# Substitutions in a minibinder against a multidrug transporter

Target, a multidrug transporter: MNKLLVHIITGVENPSRSVLGFLVAKSAIEDGNDVTIFCAGDGVTSLHEITTSEMQGVGLGTLADHLVVLKEKGAKLYASGKSAQARGISKEQLESLGFTPATPNKLVELTFEADRVLIY

Starting minibinder: HPIEVDVVFDYFDVRIRVRRGKKVIPNNLIIVNRGSKSDEEVREELRRRAESFVERAVEELRRQ

A model of the two together, with the target as the first chain:
Amino acid sequence: MNKLLVHIITGVENPSRSVLGFLVAKSAIEDGNDVTIFCAGDGVTSLHEITTSEMQGVGLGTLADHLVVLKEKGAKLYASGKSAQARGISKEQLESLGFTPATPNKLVELTFEADRVLIY
Amino acid sequence: HPIEVDVVFDYFDVRIRVRRGKKVIPNNLIIVNRGSKSDEEVREELRRRAESFVERAVEELRRQ
């Protein structure tokens, strides 16, 4: 079992790249890996329930469908609290999607704990 | 604060922004998996998804 950190910094401005990050994370956890996702910067813009339900990447499916699987399989989900606040996304909105608001310190900590890191 | 809705259609995508003051339902770029779809089928899918997103987003902002 390998520990993978998927750091997602793209969001609604590039839905194919953003959704690809979630799809890769889903593939990794389906293979039995320990998967953590950390959304930061513009990557938090996908984290509204209406946005996740609509957002698709070309040939990549819908973000919400990937999140259902990620949550069912126990992926650890984090999002930058400051990035979200700056973009009008409440902590309650993050938490409703299963994301824990977190700081840059947490991202660094997760990076050092991971065996591998992917950035989207 | 008024609800602000911006929708910009391009050939095969649409950009949507819905907000009310500081409350934002984030900008969404809707793109379509073309596959074997005709141009008309792609445009119809874009229109349908854009209308659905805007309706849901406006309703959410009105409840807040």
């Amino acid at each position: 079992m390998n520990k993978l950190l998927v750091h997602i910094i793209t969001g609604v401005e590039n839905p194919s790249r953003s959704v690809l990050g979630f799809l890769v994370a889903k593939s990794a956890i389906e293979d039995g890996n320990d998967v953590t996702i950390f959304c930061a910067g513009d990557g938090v813009t996908s984290l509204h329930e209406i946005t996740t339900s609509e957002m698709q990447g070309v040939g990549l499916g819908t973000l919400a469908d990937h999140l259902v699987v990620l949550k069912e399989k126990g992926a650890k989900l984090y999002a930058s609290g400051k990035s979200a606040q700056a973009r009008g996304i409440s902590k309650e909105q993050l938490e409703s999607l299963g994301f824990t608001p977190a700081t840059p310190n947490k991202l660094v900590e997760l990076t050092f704990e991971a065996d591998r890191v992917l950035i989207y | 604060h008024p609800i602000e809705v911006d929708v910009v259609f391009d050939y095969f995508d649409v950009r949507i922004r819905v907000r009310r003051g500081k409350k934002v339902i984030p900008n969404n770029l809707i793109i379509v998996n073309r596959g074997s779809k005709s141009d008309e089928e792609v445009r119809e899918e874009l229109r349908r998804r854009a209308e659905s997103f805007v309706e849901r987003a406006v309703e959410e902002l009105r409840r807040q």

All structures and changes in binding described here were predicted, not measured.

## 1. Binder position 27

Substituting N to A at position 27 greatly increased predicted affinity, and this variant became the reference. Both residues, in the binder's third strand, only grazed target V12. Elsewhere, binder P26 gained packing against target V12, and binder V32 against target Q56 and G57, while binder I31 and R49 lost packing against target V58 and E54, respectively. The small alanine may have helped indirectly, by letting the strand and following loop settle differently.

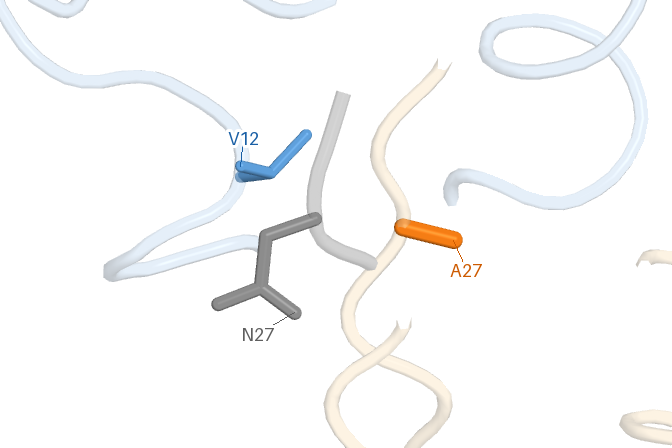
N to A at binder position 27 beside target V12, with the old side chain gray, the new one orange and the target blue. In every panel, a dashed line is a polar contact in that particular model; a bond that most other predictions lack is treated as absent in the text.

## 2. Binder positions 26, 29 and 57

Together, P to I at position 26, L to Y at 29 and A to M at 57 were predicted to weaken binding severely. In the reference, binder P26 lay against target V12 and T45 and made a backbone hydrogen bond to target T51; the other two residues made only glancing contact. The variant could not be placed reliably on the target, leaving the cause unresolved.

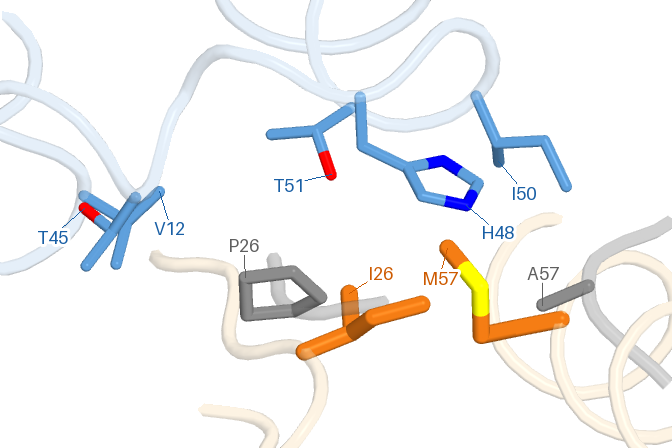
P to I at binder position 26 and A to M at 57, with target V12, T45, I50 and T51.

## 3. Binder position 32

V to I at position 32 left predicted affinity essentially unchanged and was not retained. In the binder's loop, valine had rested on target Q56, G57 and V58, whereas isoleucine met only Q56. The extra methyl group appeared tolerable but brought no benefit.

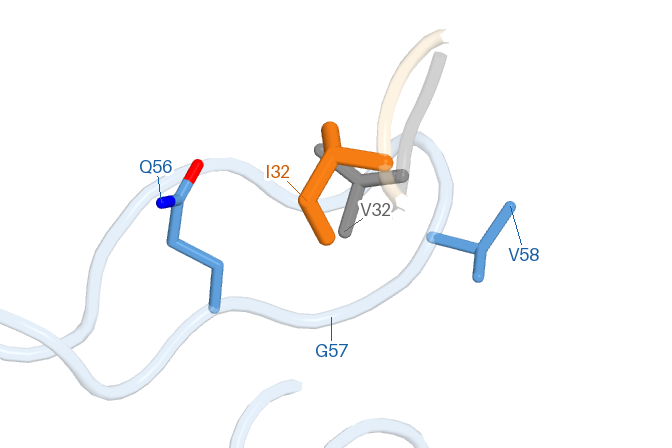
V to I at binder position 32, with target Q56, G57 and V58.

## 4. Binder position 32

With V to Y at position 32, predicted affinity decreased sharply. No dependable bound arrangement emerged to compare with valine's packing on target Q56, G57 and V58. Because this was the only substitution, the loss belonged to tyrosine, whose ring was plausibly too large to fit against that target loop.

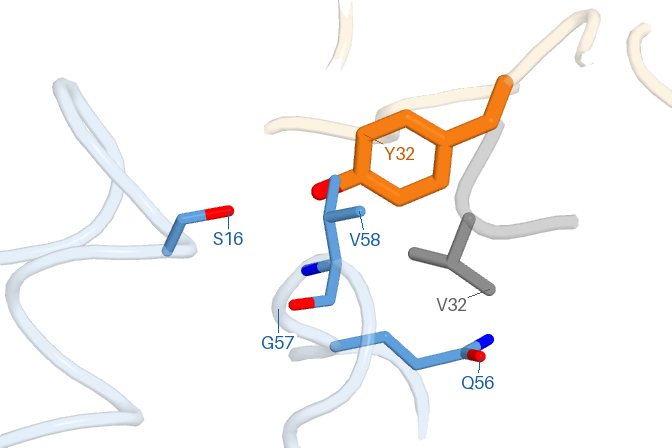
V to Y at binder position 32, overlaid on the reference pose, with target S16, Q56, G57 and V58.

## 5. Binder positions 26, 29 and 30

Combining P to D at position 26, L to I at 29 and I to L at 30 had little effect on predicted affinity, so the reference stood. Binder D26 kept the contact with target V12 and the backbone hydrogen bond to T51, but lost T45. Binder I29 gained packing on target E54, binder L30 stayed against target P15, and binder V32 lost target G57. Proline was apparently unnecessary for the bond to T51.

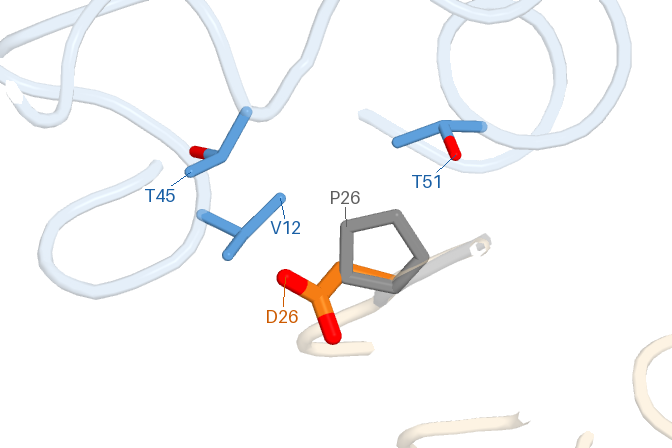
P to D at binder position 26, with target V12, T45 and T51.

## 6. Binder positions 23, 28 and 60

K to R at position 23, N to D at 28 and E to R at 60 left predicted binding about level and were not adopted. Binder residue 23 still only brushed target G88. Binder D28, lacking asparagine's amide donor, lost the hydrogen bond to the target V12 backbone, along with packing on P15. Binder R60 stayed on target I50 and added a salt bridge to target E49, which may have offset those losses.

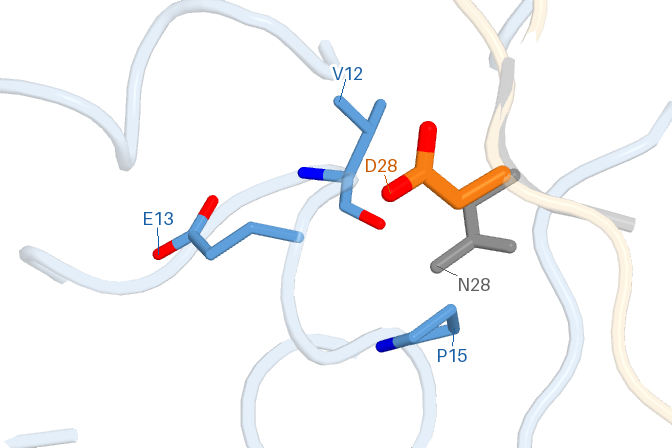
N to D at binder position 28, with target V12, E13 and P15.

## 7. Binder positions 24, 28 and 53

The variant carrying V to T at position 24, N to K at 28 and F to Q at 53 showed a large decrease in predicted affinity. Its position on the target was uncertain. Previously, binder V24 had met target G88, binder N28 had bonded to the target V12 backbone, and binder F53 had covered target I50, T51 and E54. Making two hydrophobic contacts polar could have contributed, as could replacing the short amide with a long, charged side chain.

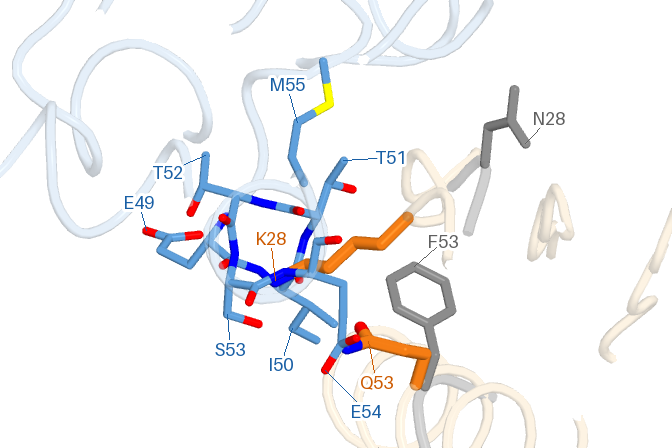
N to K at binder position 28 and F to Q at 53, overlaid on the reference pose, with target E49 through M55.

## 8. Binder position 28

N to A at position 28 was predicted to weaken binding. Alanine preserved the packing against target V12 and P15 but could not hydrogen-bond to the V12 backbone. This suggested that the bond was useful, and that its loss in variant 6 had been compensated.

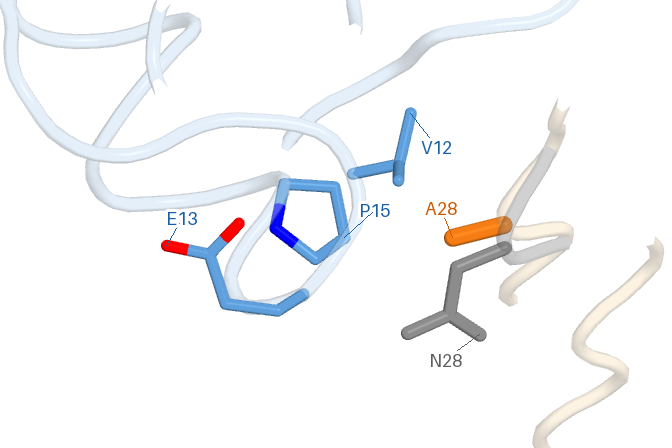
N to A at binder position 28, with target V12, E13 and P15.

## 9. Binder positions 22, 26 and 33

K to T at position 22, P to E at 26 and N to D at 33 increased predicted affinity, and all three entered the reference. Binder E26 reproduced proline's contacts with target V12, T45 and T51. Binder residue 22 still skimmed target G88, residue 33 still had no consistent partner, and binder R56 lost packing on target E54. Each substitution made the binder more negative, but the contacts did not explain the gain.

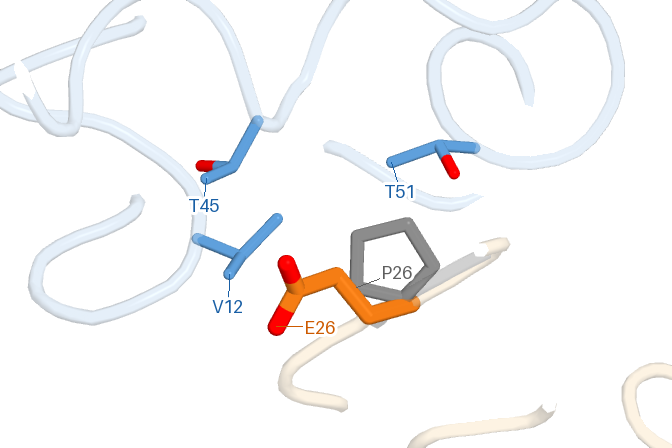
P to E at binder position 26, with target V12, T45 and T51.

## 10. Binder positions 24, 26 and 49

After V to L at position 24, E to R at 26 and R to Q at 49, predicted affinity decreased steeply, and no reliable complex was obtained. Binder V24 had sat against target R87 and G88, binder E26 against target V12 and T45, and binder R49 had formed a salt bridge with target E54. Added bulk at 24, charge reversal at 26 and removal of the salt bridge were all possible causes.

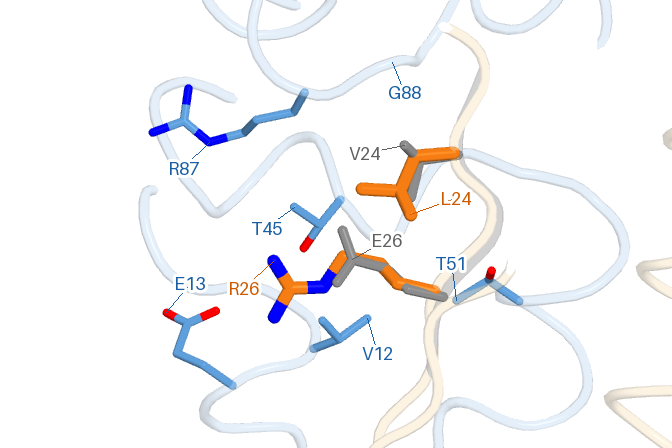
E to R at binder position 26 and V to L at 24, overlaid on the reference pose, with target V12, T45, T51, R87 and G88.

## 11. Binder positions 22, 30 and 32

T to E at position 22, I to T at 30 and V to I at 32 were jointly predicted to weaken binding. Binder residue 22 remained peripheral, T30 gave up isoleucine's packing on target P15, and binder I32 again reached only target Q56. Since I32 alone had been neutral in an earlier reference, the other substitutions or the combination seemed likelier causes.

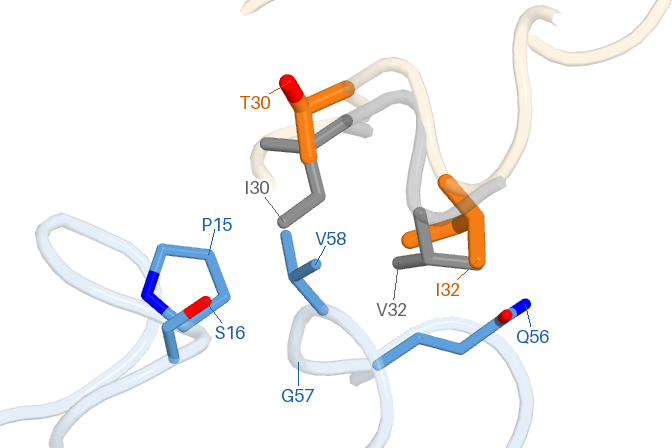
V to I at binder position 32 and I to T at 30, with target P15, Q56, G57 and V58.

## 12. Binder positions 30, 32 and 49

I to F at position 30, V to K at 32 and R to K at 49 greatly decreased predicted affinity. Binder F30 left target P15 for Q56, G57 and V58, making a backbone hydrogen bond to Q56, while binder K32 kept only Q56. Binder K49 preserved the salt bridge to target E54, against which binder R56 now packed, but binder N28 lost its bond to target V12. The larger loop residues may have forced a poorer fit despite the new contacts.

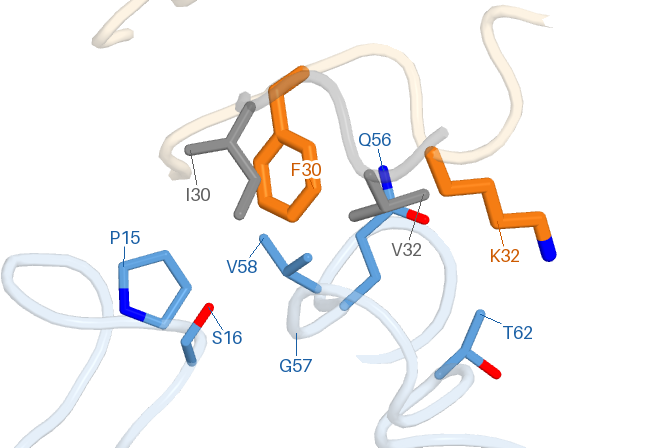
I to F at binder position 30 and V to K at 32, with target P15, Q56, G57 and V58.

## 13. Binder positions 26, 46 and 57

Introducing E to F at position 26, L to A at 46 and A to V at 57 was predicted to weaken binding drastically. The bound geometry could not be trusted. Binder E26 had contacted target V12, T45 and T51, whereas in the binder's helix L46 had no stable target contact and A57 scarcely reached target I50. An aromatic ring might have crowded the strand, or the helix substitutions might have disturbed the binder's own packing.

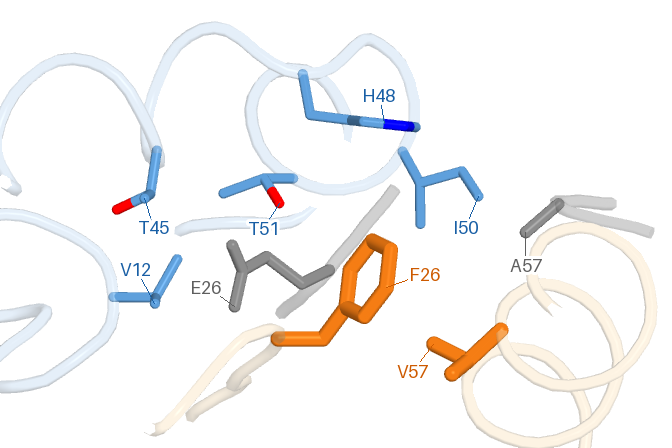
E to F at binder position 26 and A to V at 57, with target V12, T45, I50 and T51.

## 14. Binder positions 25, 29 and 31

With I to L at position 25, L to V at 29 and I to N at 31, predicted affinity decreased by a wide margin. Binder L25 held target H48 but lost I50, the shorter binder V29 largely withdrew from target E54, and residue 31 remained marginal. Binder V24 and E26 also lost packing on target G88 and T45, respectively, although binder E60 gained target H48. Side-chain shape along the strand thus appeared to matter even where hydrophobicity was conserved.

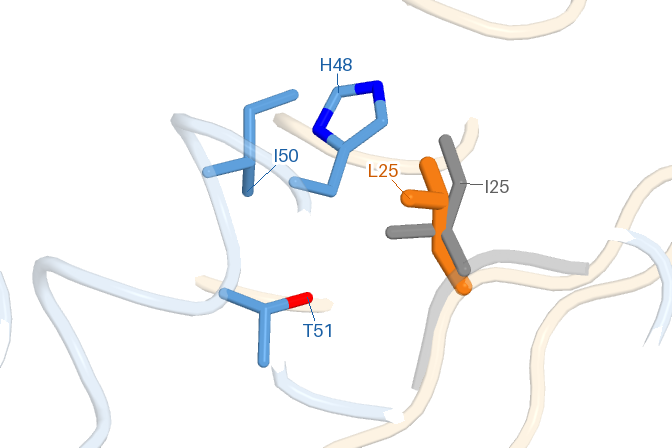
I to L at binder position 25, with target H48, I50 and T51.

## 15. Binder positions 30, 31 and 32

I to S at position 30, I to V at 31 and V to P at 32 were predicted to strengthen binding, giving a new reference. Binder P32 maintained the packing on target Q56, G57 and V58, and binder D33 now met target V58 and hydrogen-bonded to the G59 backbone. Binder V31 had no persistent contact, binder residues 28 and 30 lost target P15, and binder R56 lost its hydrogen bond to target S53 and salt bridge to E54. Proline may have stiffened the loop in a shape that presented D33, though its effect was not isolated.

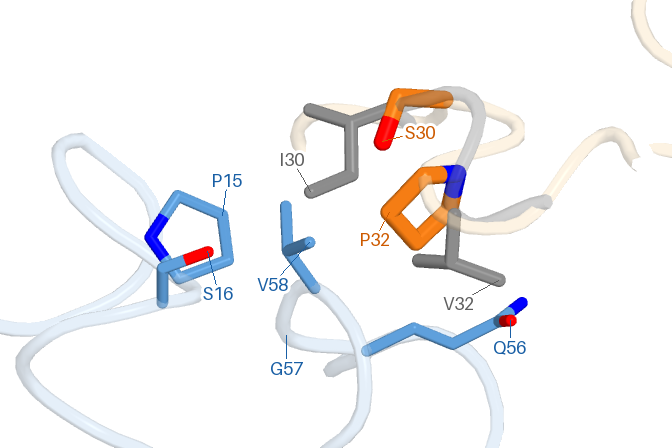
V to P at binder position 32 and I to S at 30, with target P15, Q56, G57 and V58.

## 16. Binder position 53

F to G at position 53 caused a large decrease in predicted affinity and left no credible binding mode. The phenyl ring had extended from the binder's helix onto target I50 and E54. Glycine removed that hydrophobic surface and probably also destabilized the helix.

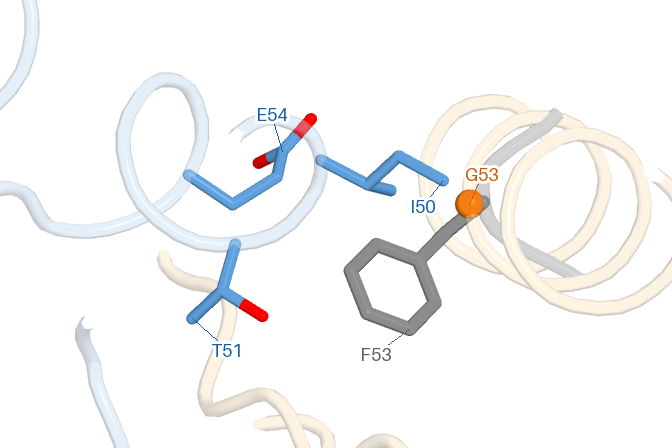
F to G at binder position 53, overlaid on the reference pose, with target I50, T51 and E54.

## The final design and what the predictions favored

Variant 15 was the best overall, with a confidently modelled interface and much higher predicted affinity than the starting design. It carried A27 from variant 1, T22, E26 and D33 from variant 9, and its own S30, V31 and P32.

Final minibinder: HPIEVDVVFDYFDVRIRVRRGTKVIEANLSVPDRGSKSDEEVREELRRRAESFVERAVEELRRQ

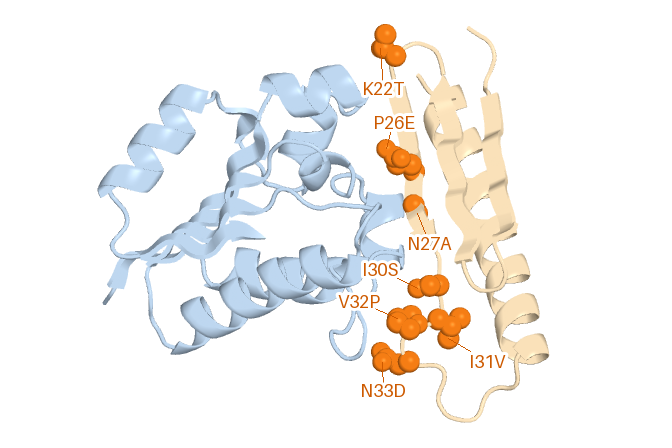
The final complex, with the target pale blue, the binder pale orange and side chains differing from the start as orange spheres.

Along the binder's strand, the predictions favored V24 paired backbone to backbone with target G88, branched hydrophobic I25 on target H48 and I50, and leucine or isoleucine at 29 against target E54. Position 26 accepted proline or an acidic residue, its backbone bonded to target T51. Alanine was strongly preferred over asparagine at 27, whereas asparagine outperformed alanine at 28, although N28 was not among the final design's main contacts.

In the binder's loop, the predictions favored a compact residue at 32 against target Q56 to V58, with binder D33 reaching the target G59 backbone; hydrophobic packing at 30 was dispensable in that arrangement. In the helix, they favored aromatic F53, joined by binder R56 and E60 around target I50, and a positive residue at 49 facing target E54. The clearest choices to avoid were tyrosine at 32 and glycine at 53. Bulky hydrophobic or positive residues at 26, phenylalanine at 30 and reshaped side chains at 24 and 25 also looked unfavorable, but were tested only in combination.